Interviewer: The target is a C2 domain-containing protein from Pentapetalae, possibly just one domain of it, and the binder is an 81-residue minibinder.

Target sequence: MKEGILEVLIVNAEDIRHTNLIGRPAYYVILQCGTKEYRTKISPGKHKKVLWNEKFKFDFPLSEWKNLTHIKFRIMDKEFFKNNGFVGETRIHLGGIIIEGTDKGFIVVRPAPYNVVLEDDTYKGQIKIGFKFIAKVSLLRPQVLISIYS

Starting binder: MSEEERLKKLKEAGVDVEEFLKEADELIELIEKLPSIKSERFRERAISLREQLLYGESFAAVLAQLRSLREEVEEEKRRRR

Backbone model:
């Protein structure tokens, strides 16, 4: 059985739009790839910046990765009463990472800034994200087999 | 600095982005033919990404976002009736 693991590091966001004139924004990120979804911890924003520094893993069979063309990141503010707390979104095409990572067994994409899309479809701010993809040929060990024959 | 001068400097530094600029230009053409209220915003985003191919530092990230924008445009094209 062949598995693929996409490891995602969400570092920070910068120059994100103001959500409140008074009070402290409370940002978190929803990560979605295929049928799986994760959320970062809530982190306070300061001077249009926020830090998470959190890792997540998406584990699917390699055959499934061929159909998973993108990963989506939605920045939310728990204290933002407009747009159900939506601040902005980044959608990242995975094709290059999956293809190269499968061919070479793994790939590391250093954290880089990605543009954030607002509800009006314009860019404002960046979110810094890193990726690592590991193509594993076998995740199973024959421990039961050793027990049977010993 | 003109685009031609920038491309020449990039090539002298060993960086060739011409095929990716073609991807961006093709996407812009596709957007211009899209009968959608989102076309103007898609175009603005595509132009911004094209500029980042020329003058930015995060080349691989920009390309991934350009291709994701292409997917958004194709999805919008499929939704019209």
């Amino acid at each position: 059985m062949k598995e693929g693991i996409l490891e995602v590091l969400i570092v920070n966001a910068e120059d994100i739009r103001h959500t409140n004139l008074i009070g402290r924004p409370a940002y978190y990120v929803i990560l979605q790839c295929g049928t799986k979804e994760y959320r970062t911890k809530i982190s306070p924003g300061k001077h249009k910046k926020v830090l998470w520094n959190e890792k997540f893993k998406f584990d699917f069979p390699l055959s499934e990765w061929k159909n998973l063309t993108h990963i989506k990141f939605r920045i939310m503010d728990k204290e933002f009463f407009k747009n159900n707390g939506f601040v902005g979104e980044t959608r990242i095409h995975l094709g290059g990472i999956i293809i190269e990572g499968t061919d070479k067994g793994f790939i590391v994409v250093r954290p880089a800034p990605y543009n954030v899309v607002l509800e009006d479809d314009t860019y404002k701010g960046q979110i810094k994200i890193g990726f690592k993809f590991i193509a594993k040929v076998s995740l199973l060990r024959p421990q039961v087999l050793i027990s049977i024959y010993s | 600095m003109s685009e031609e001068e920038r491309l020449k400097k990039l090539k002298e530094a060993g960086v060739d982005v011409e095929e990716f600029l073609k991807e961006a230009d093709e996407l812009i053409e596709l957007i211009e033919k899209l009968p959608s209220i989102k076309s103007e915003r898609f175009r603005e985003r595509a132009i911004s990404l094209r500029e980042q191919l020329l003058y930015g530092e995060s080349f691989a990230a920009v390309l991934a976002q350009l291709r994701s924008l292409r997917e958004e445009v194709e999805e919008e094209k499929r939704r019209r009736r």

How does this design sit?

Designer: Structures and binding effects here are all model predictions, not experimental findings. Two binder helices lie against the target's strands and loops. From helix 3, Arg41, Arg45, Ser48 and Leu49 cover target Val117 and the loop from Asp120 to Tyr123, while Gln52 hydrogen-bonds to target Asn115. Helix 4 runs along target Arg91 to His93 and also reaches Tyr114 and Asn115. This design is our first reference, and every mutation is in the binder.

Interviewer: What happens with A64N?

Designer: Predicted affinity decreases sharply. Ala64, in helix 4, makes a backbone-to-backbone hydrogen bond with target His93. Asparagine could in principle keep it, but the model finds no reliable placement for this mutant, so the cause is unclear.

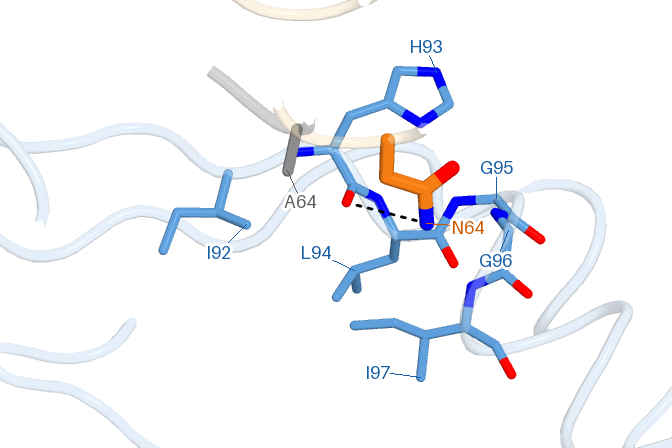
A64N near target Ile92, His93 and Ile97, with the old side chain gray, the new one orange and target residues blue. Dashes in these pictures mark polar contacts in a single prediction; a bond that most other predictions lack is treated as absent in the text.

Interviewer: And R6K?

Designer: Predicted affinity increases, and this becomes the reference. Neither arginine nor lysine at this helix 1 position keeps in touch with the target, so contacts don't explain the gain.

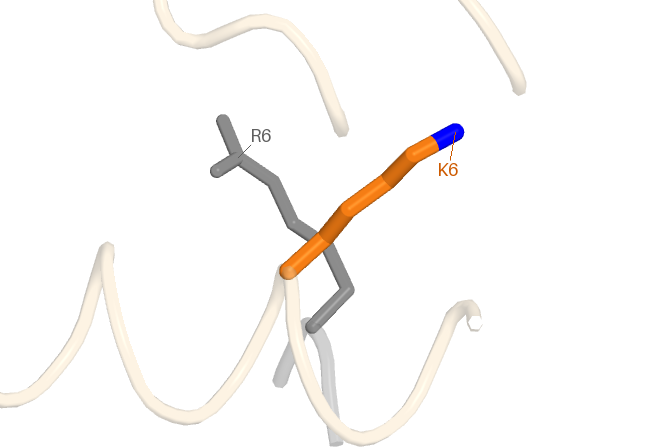
R6K, with no target residue near enough to draw.

Interviewer: What about E12F with E71R?

Designer: The pair brings a large decrease in predicted affinity, and the binding mode becomes uncertain. Binder Glu12 has no steady contact, but Glu71 hydrogen-bonds to target Thr69, rests against His93 and forms a salt bridge with Arg91. Arginine there may repel Arg91, although E12F could also contribute.

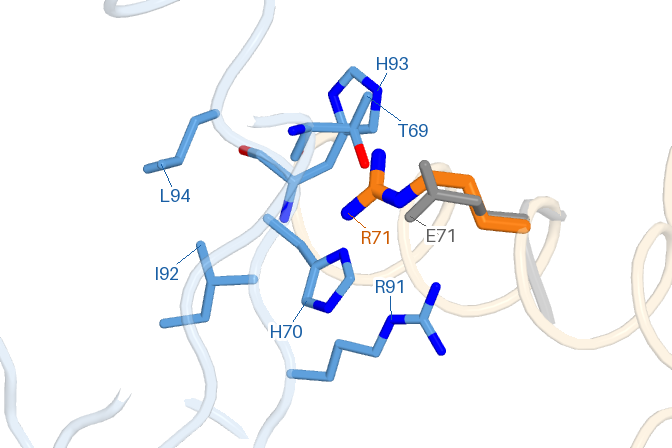
E71R laid onto the earlier pose, near target Thr69, Arg91 and His93.

Interviewer: How does S48I fare?

Designer: Predicted affinity decreases. Ser48 in helix 3 lies against target Tyr123, whereas the isoleucine ends up by His93 and Gly95 because the binder shifts. Binder Gln65 loses its hydrogen bonds and packing with target Asn115, which plausibly accounts for the drop.

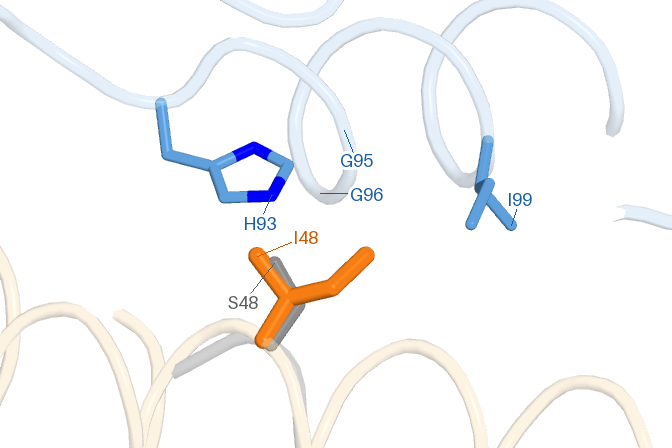
S48I near target His93 and Gly95, with the old binder laid onto the new pose.

Interviewer: Suppose we combine A64M and E72K.

Designer: Predicted affinity falls steeply, with no trustworthy pose. Methionine adds bulk where the binder's backbone meets target His93, and lysine puts a positive charge where Glu72 leans on target Arg91. Either might be responsible.

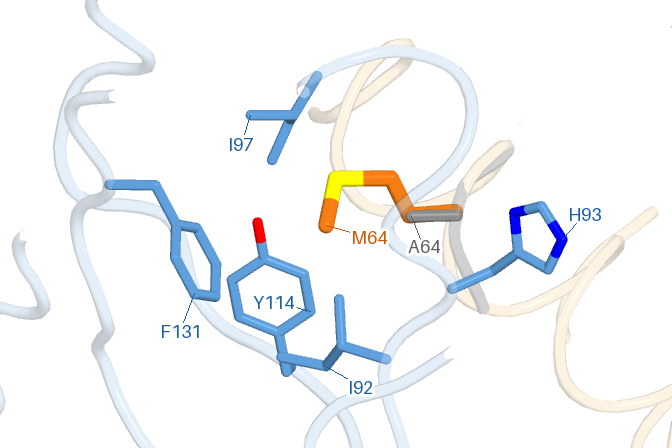
A64M laid onto the earlier pose, near target Ile92, His93 and Tyr114.

Interviewer: What does E75R do?

Designer: It greatly decreases predicted affinity. Glu75 in helix 4 forms a salt bridge with target Arg91, and the mutant has no dependable docking. Turning attraction into repulsion is the likely reason, and here no second mutation clouds the comparison.

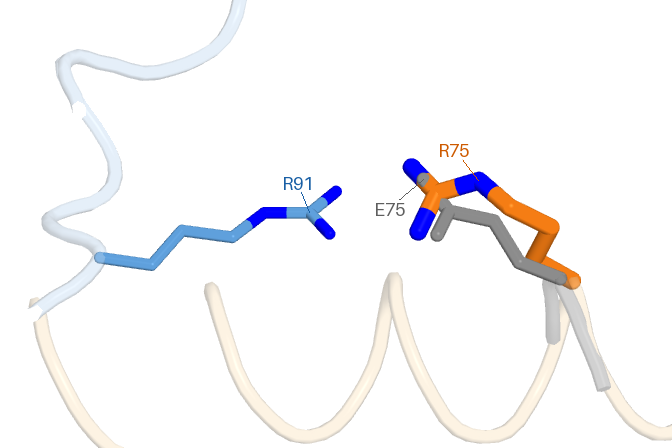
E75R laid onto the earlier pose, beside target Arg91.

Interviewer: And R41K together with S68A?

Designer: Predicted affinity is much lower, and the model cannot settle on a complex. Binder Arg41 rests on target Asp121 and Thr122. Binder Ser68 nestles against Arg91, Ile92 and His93 and hydrogen-bonds to the Arg91 backbone. Alanine lacks serine's hydroxyl and lysine is shorter than arginine, but their effects can't be separated.

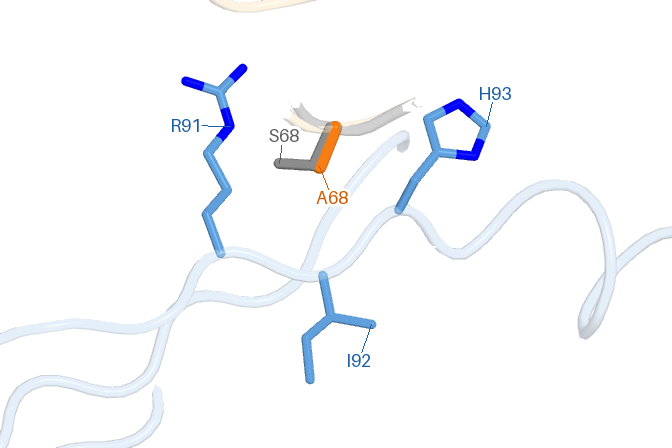
S68A laid onto the earlier pose, near target Arg91, Ile92 and His93.

Interviewer: What comes of S58D plus A64N?

Designer: A large decrease in predicted affinity, without a credible pose. Ser58, in a binder loop, only grazes target Ala112 and Pro113, while Ala64 meets His93. A64N has already done poorly alone, so this says little about the aspartate.

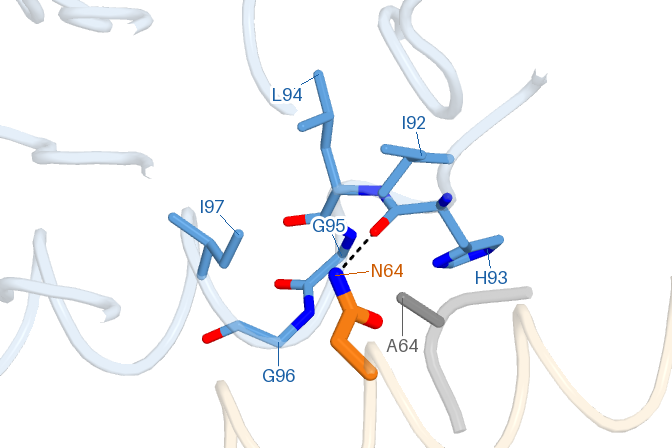
A64N near target Ile92, His93 and Gly95.

Interviewer: How about S68G?

Designer: Predicted affinity drops a long way. The binder moves, and glycine merely brushes target His93, giving up serine's hydrogen bond to Arg91 and its packing along that strand. This reference may depend on those contacts to hold its position.

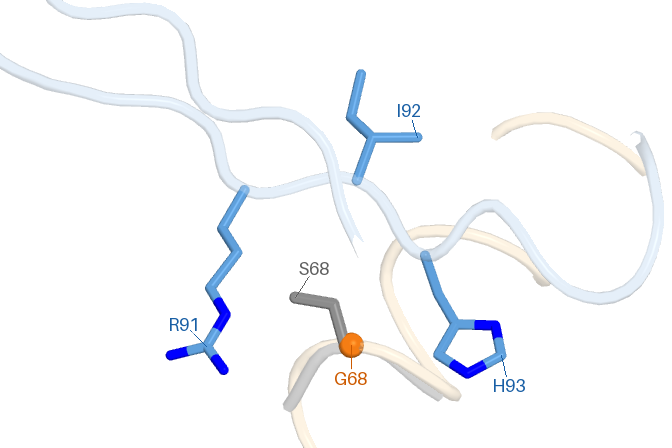
S68G beside target Arg91, Ile92 and His93.

Interviewer: What if K38A, R45E and A61I come together?

Designer: Predicted affinity decreases heavily, and no convincing arrangement emerges. Binder Lys38 skims target Asp121, Arg45 lies on Val117 and Tyr123, and Ala61 sits against Tyr114. Removing positive charge near an acidic loop could hurt, as could crowding Tyr114, but neither is isolated.

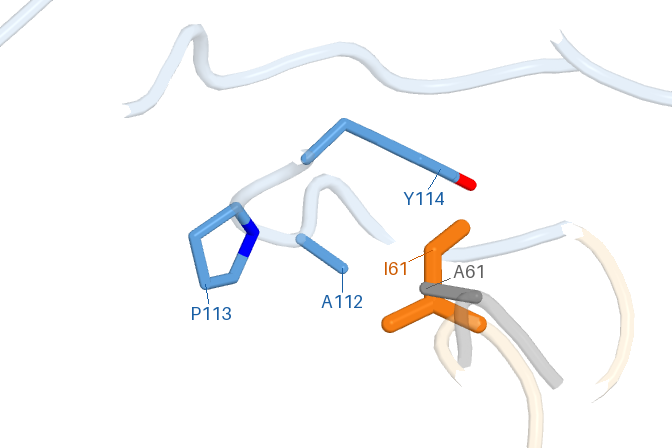
A61I laid onto the earlier pose, near target Ala112, Pro113 and Tyr114.

Interviewer: What about S48I with A64N?

Designer: Predicted affinity increases, giving a new reference that also carries R6K. Ile48 now stays on target Tyr123, a suitable aromatic partner for a hydrophobic side chain. Asn64 keeps the backbone hydrogen bond with His93, and binder Gln65 gains one to target Thr90. Each mutation was unfavorable without the other, so the benefit seems to belong to the combination, though the contacts don't show why.

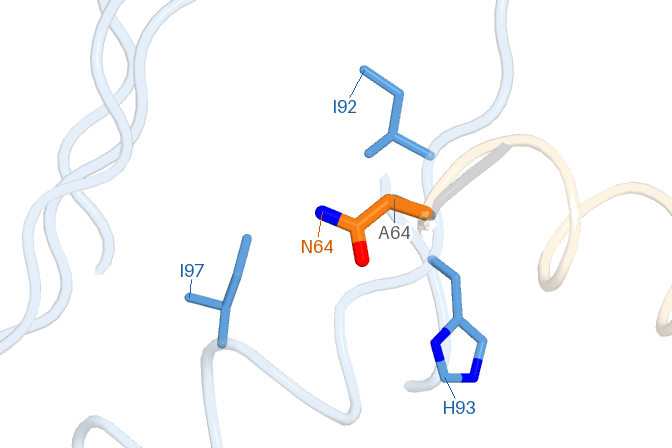
A64N near target Ile92, His93 and Ile97.

Interviewer: From there, what does N64D do?

Designer: Predicted affinity decreases greatly, and the placement is no longer reliable. Asn64 bonds to target His93 through its backbone, and aspartate is nearly the same size. That points to the charge, which may be costly near the target's hydrophobic Ile92 and Ile97.

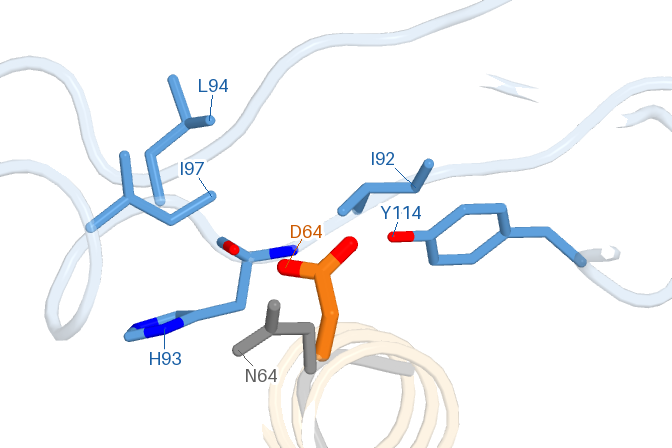
N64D laid onto the earlier pose, near target Ile92, His93 and Ile97.

Interviewer: And L54I, V62A and S68G together?

Designer: They increase predicted affinity, and all three enter the reference. Binder positions 54 and 62 have no lasting target contact before or after. Gly68 gives up serine's hydrogen bond and only lightly touches target Arg91 and His93, while binder Glu57 gains packing on target Pro113. The helices may settle differently, but no single mutation can take the credit. The cost of S68G evidently depends on its surroundings.

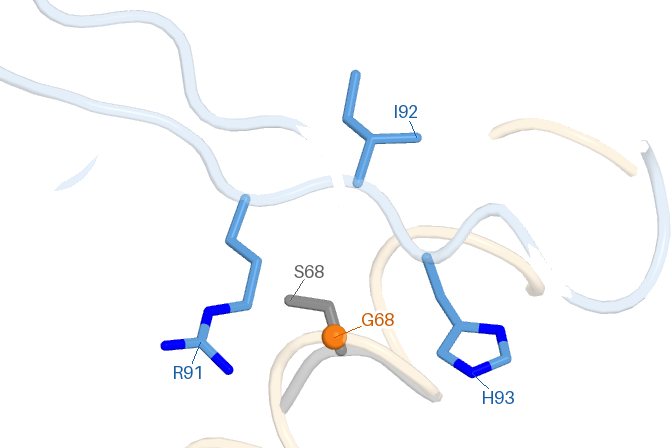
S68G near target Arg91, Ile92 and His93.

Interviewer: What is the effect of L49V?

Designer: A steep decrease in predicted affinity, with the docking left in doubt. Leu49 in helix 3 presses on target Tyr123. Valine may be too short to reach the ring, and its branching near the backbone suits a helix less well.

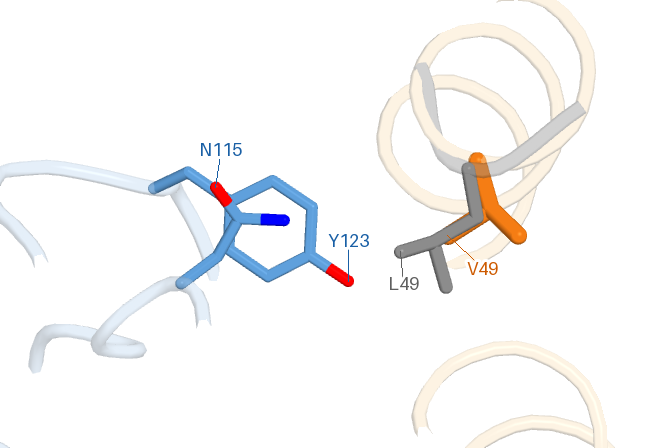
L49V laid onto the earlier pose, near target Asn115 and Tyr123.

Interviewer: How do R45H, R67V and E75D fare as a set?

Designer: Predicted affinity decreases by a wide margin, and no clear pose remains. In the reference, Arg45 covers target Val117 and Tyr123, Arg67 lies against His93, and Glu75 pairs with Arg91. Every replacement is shorter, so lost reach is a reasonable guess, without singling one out.

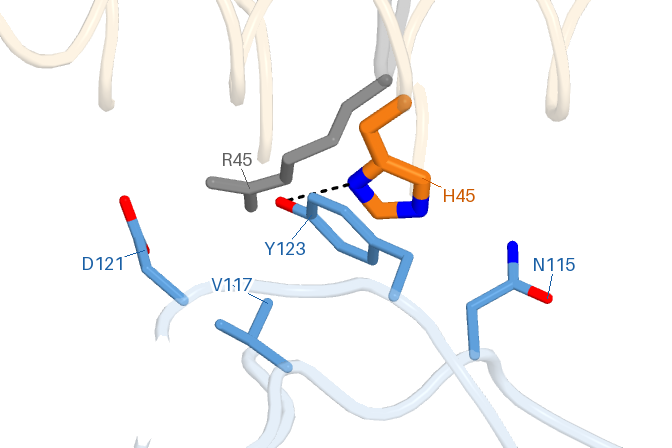
R45H near target Val117, Asp121 and Tyr123.

Interviewer: And Q65E?

Designer: Predicted affinity decreases sharply. Gln65 in helix 4 hydrogen-bonds to target Thr90 and to both the side chain and backbone of Asn115, and packs against Tyr114 and Asn115. The mutant cannot be placed with confidence. Glutamate has a similar shape but is charged and cannot donate hydrogen bonds, which probably upsets this network.

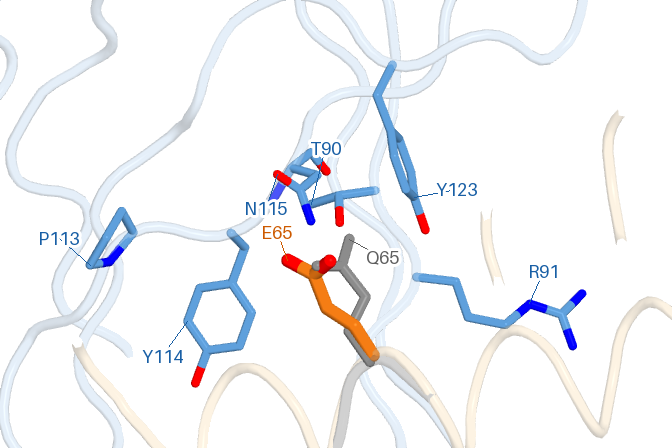
Q65E laid onto the earlier pose, near target Thr90, Tyr114 and Asn115.

Interviewer: What if E57V accompanies Q65E?

Designer: Again predicted affinity is far below the reference, and the complex is poorly defined. Valine replaces the loop glutamate that touches target Pro113, but it doesn't make up for the change at Gln65, which is enough alone to cause such a loss.

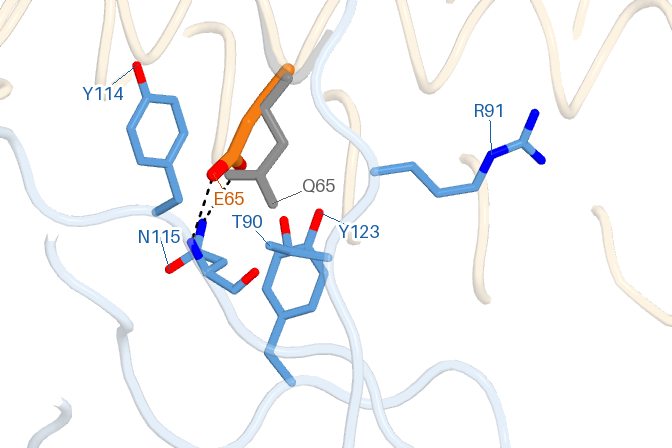
Q65E near target Thr90, Tyr114 and Asn115.

Interviewer: What about R41K, E71D and E75Q?

Designer: Predicted affinity decreases. Lys41 still rests on target Asp121 and Thr122 but lacks arginine's hydrogen bond to the Asp120 backbone. Asp71 bonds to His93 instead of Thr69 and His70, and loses the salt bridge with Arg91. Neutral Gln75 loses its bridge too, hardly reaching Arg91. These conservative swaps each remove polar contacts, so the cost may be shared.

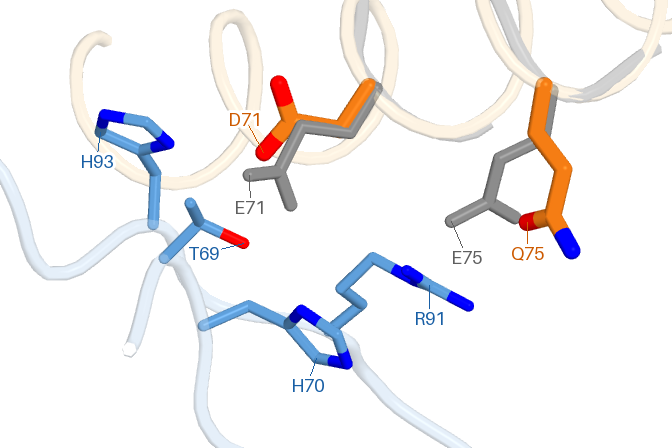
E71D and E75Q near target Thr69, His70, Arg91 and His93.

Interviewer: And E57V with A60L?

Designer: Predicted affinity is essentially unchanged, so the reference stays. Val57 lies on target Pro113 as glutamate did, and Leu60 packs against Val109, which alanine scarcely touched. The added hydrophobic contact brings no clear net gain.

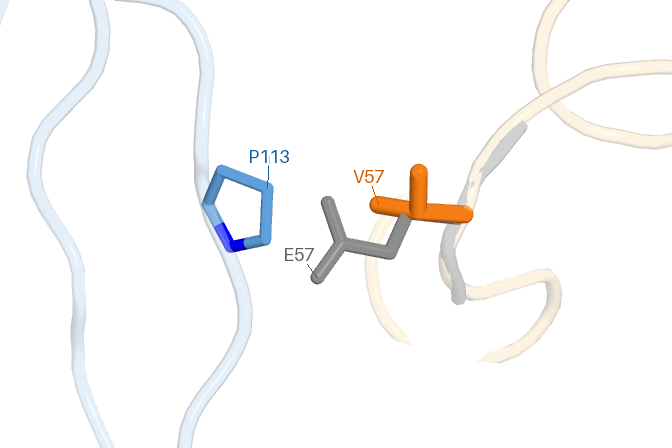
E57V beside target Pro113.

Interviewer: Which design comes out best overall?

Designer: The one carrying R6K, S48I, L54I, V62A, A64N and S68G. Its predicted affinity is far above the start's, and its interface is modelled with confidence.

Final binder: MSEEEKLKKLKEAGVDVEEFLKEADELIELIEKLPSIKSERFRERAIILREQLIYGESFAAALNQLRGLREEVEEEKRRRR

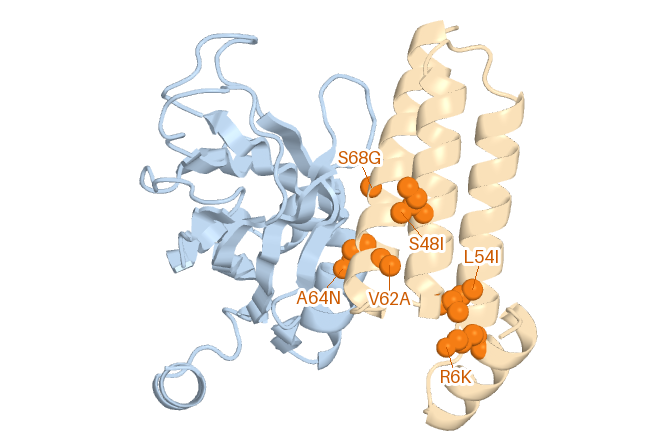
The whole final complex, with the target pale blue, the binder pale orange and side chains that differ from the start as orange spheres.

Interviewer: So what does this target want from a binder?

Designer: The predictions favor glutamates at binder positions 71 and 75 facing target Arg91, and a neutral glutamine at 65 linking Thr90 and Asn115, with Gln52 also bonding to Asn115. They favor covering target Tyr123 with Leu49, Ile48 and Arg45, while Arg41 reaches the Asp120 backbone. Position 64 keeps a backbone bond to target His93, with asparagine favored only alongside Ile48. Gly68 is likewise supported only with its companion mutations. The changes to avoid are positive charge facing Arg91, negative charge at 64 or 65, and a shorter side chain at 49.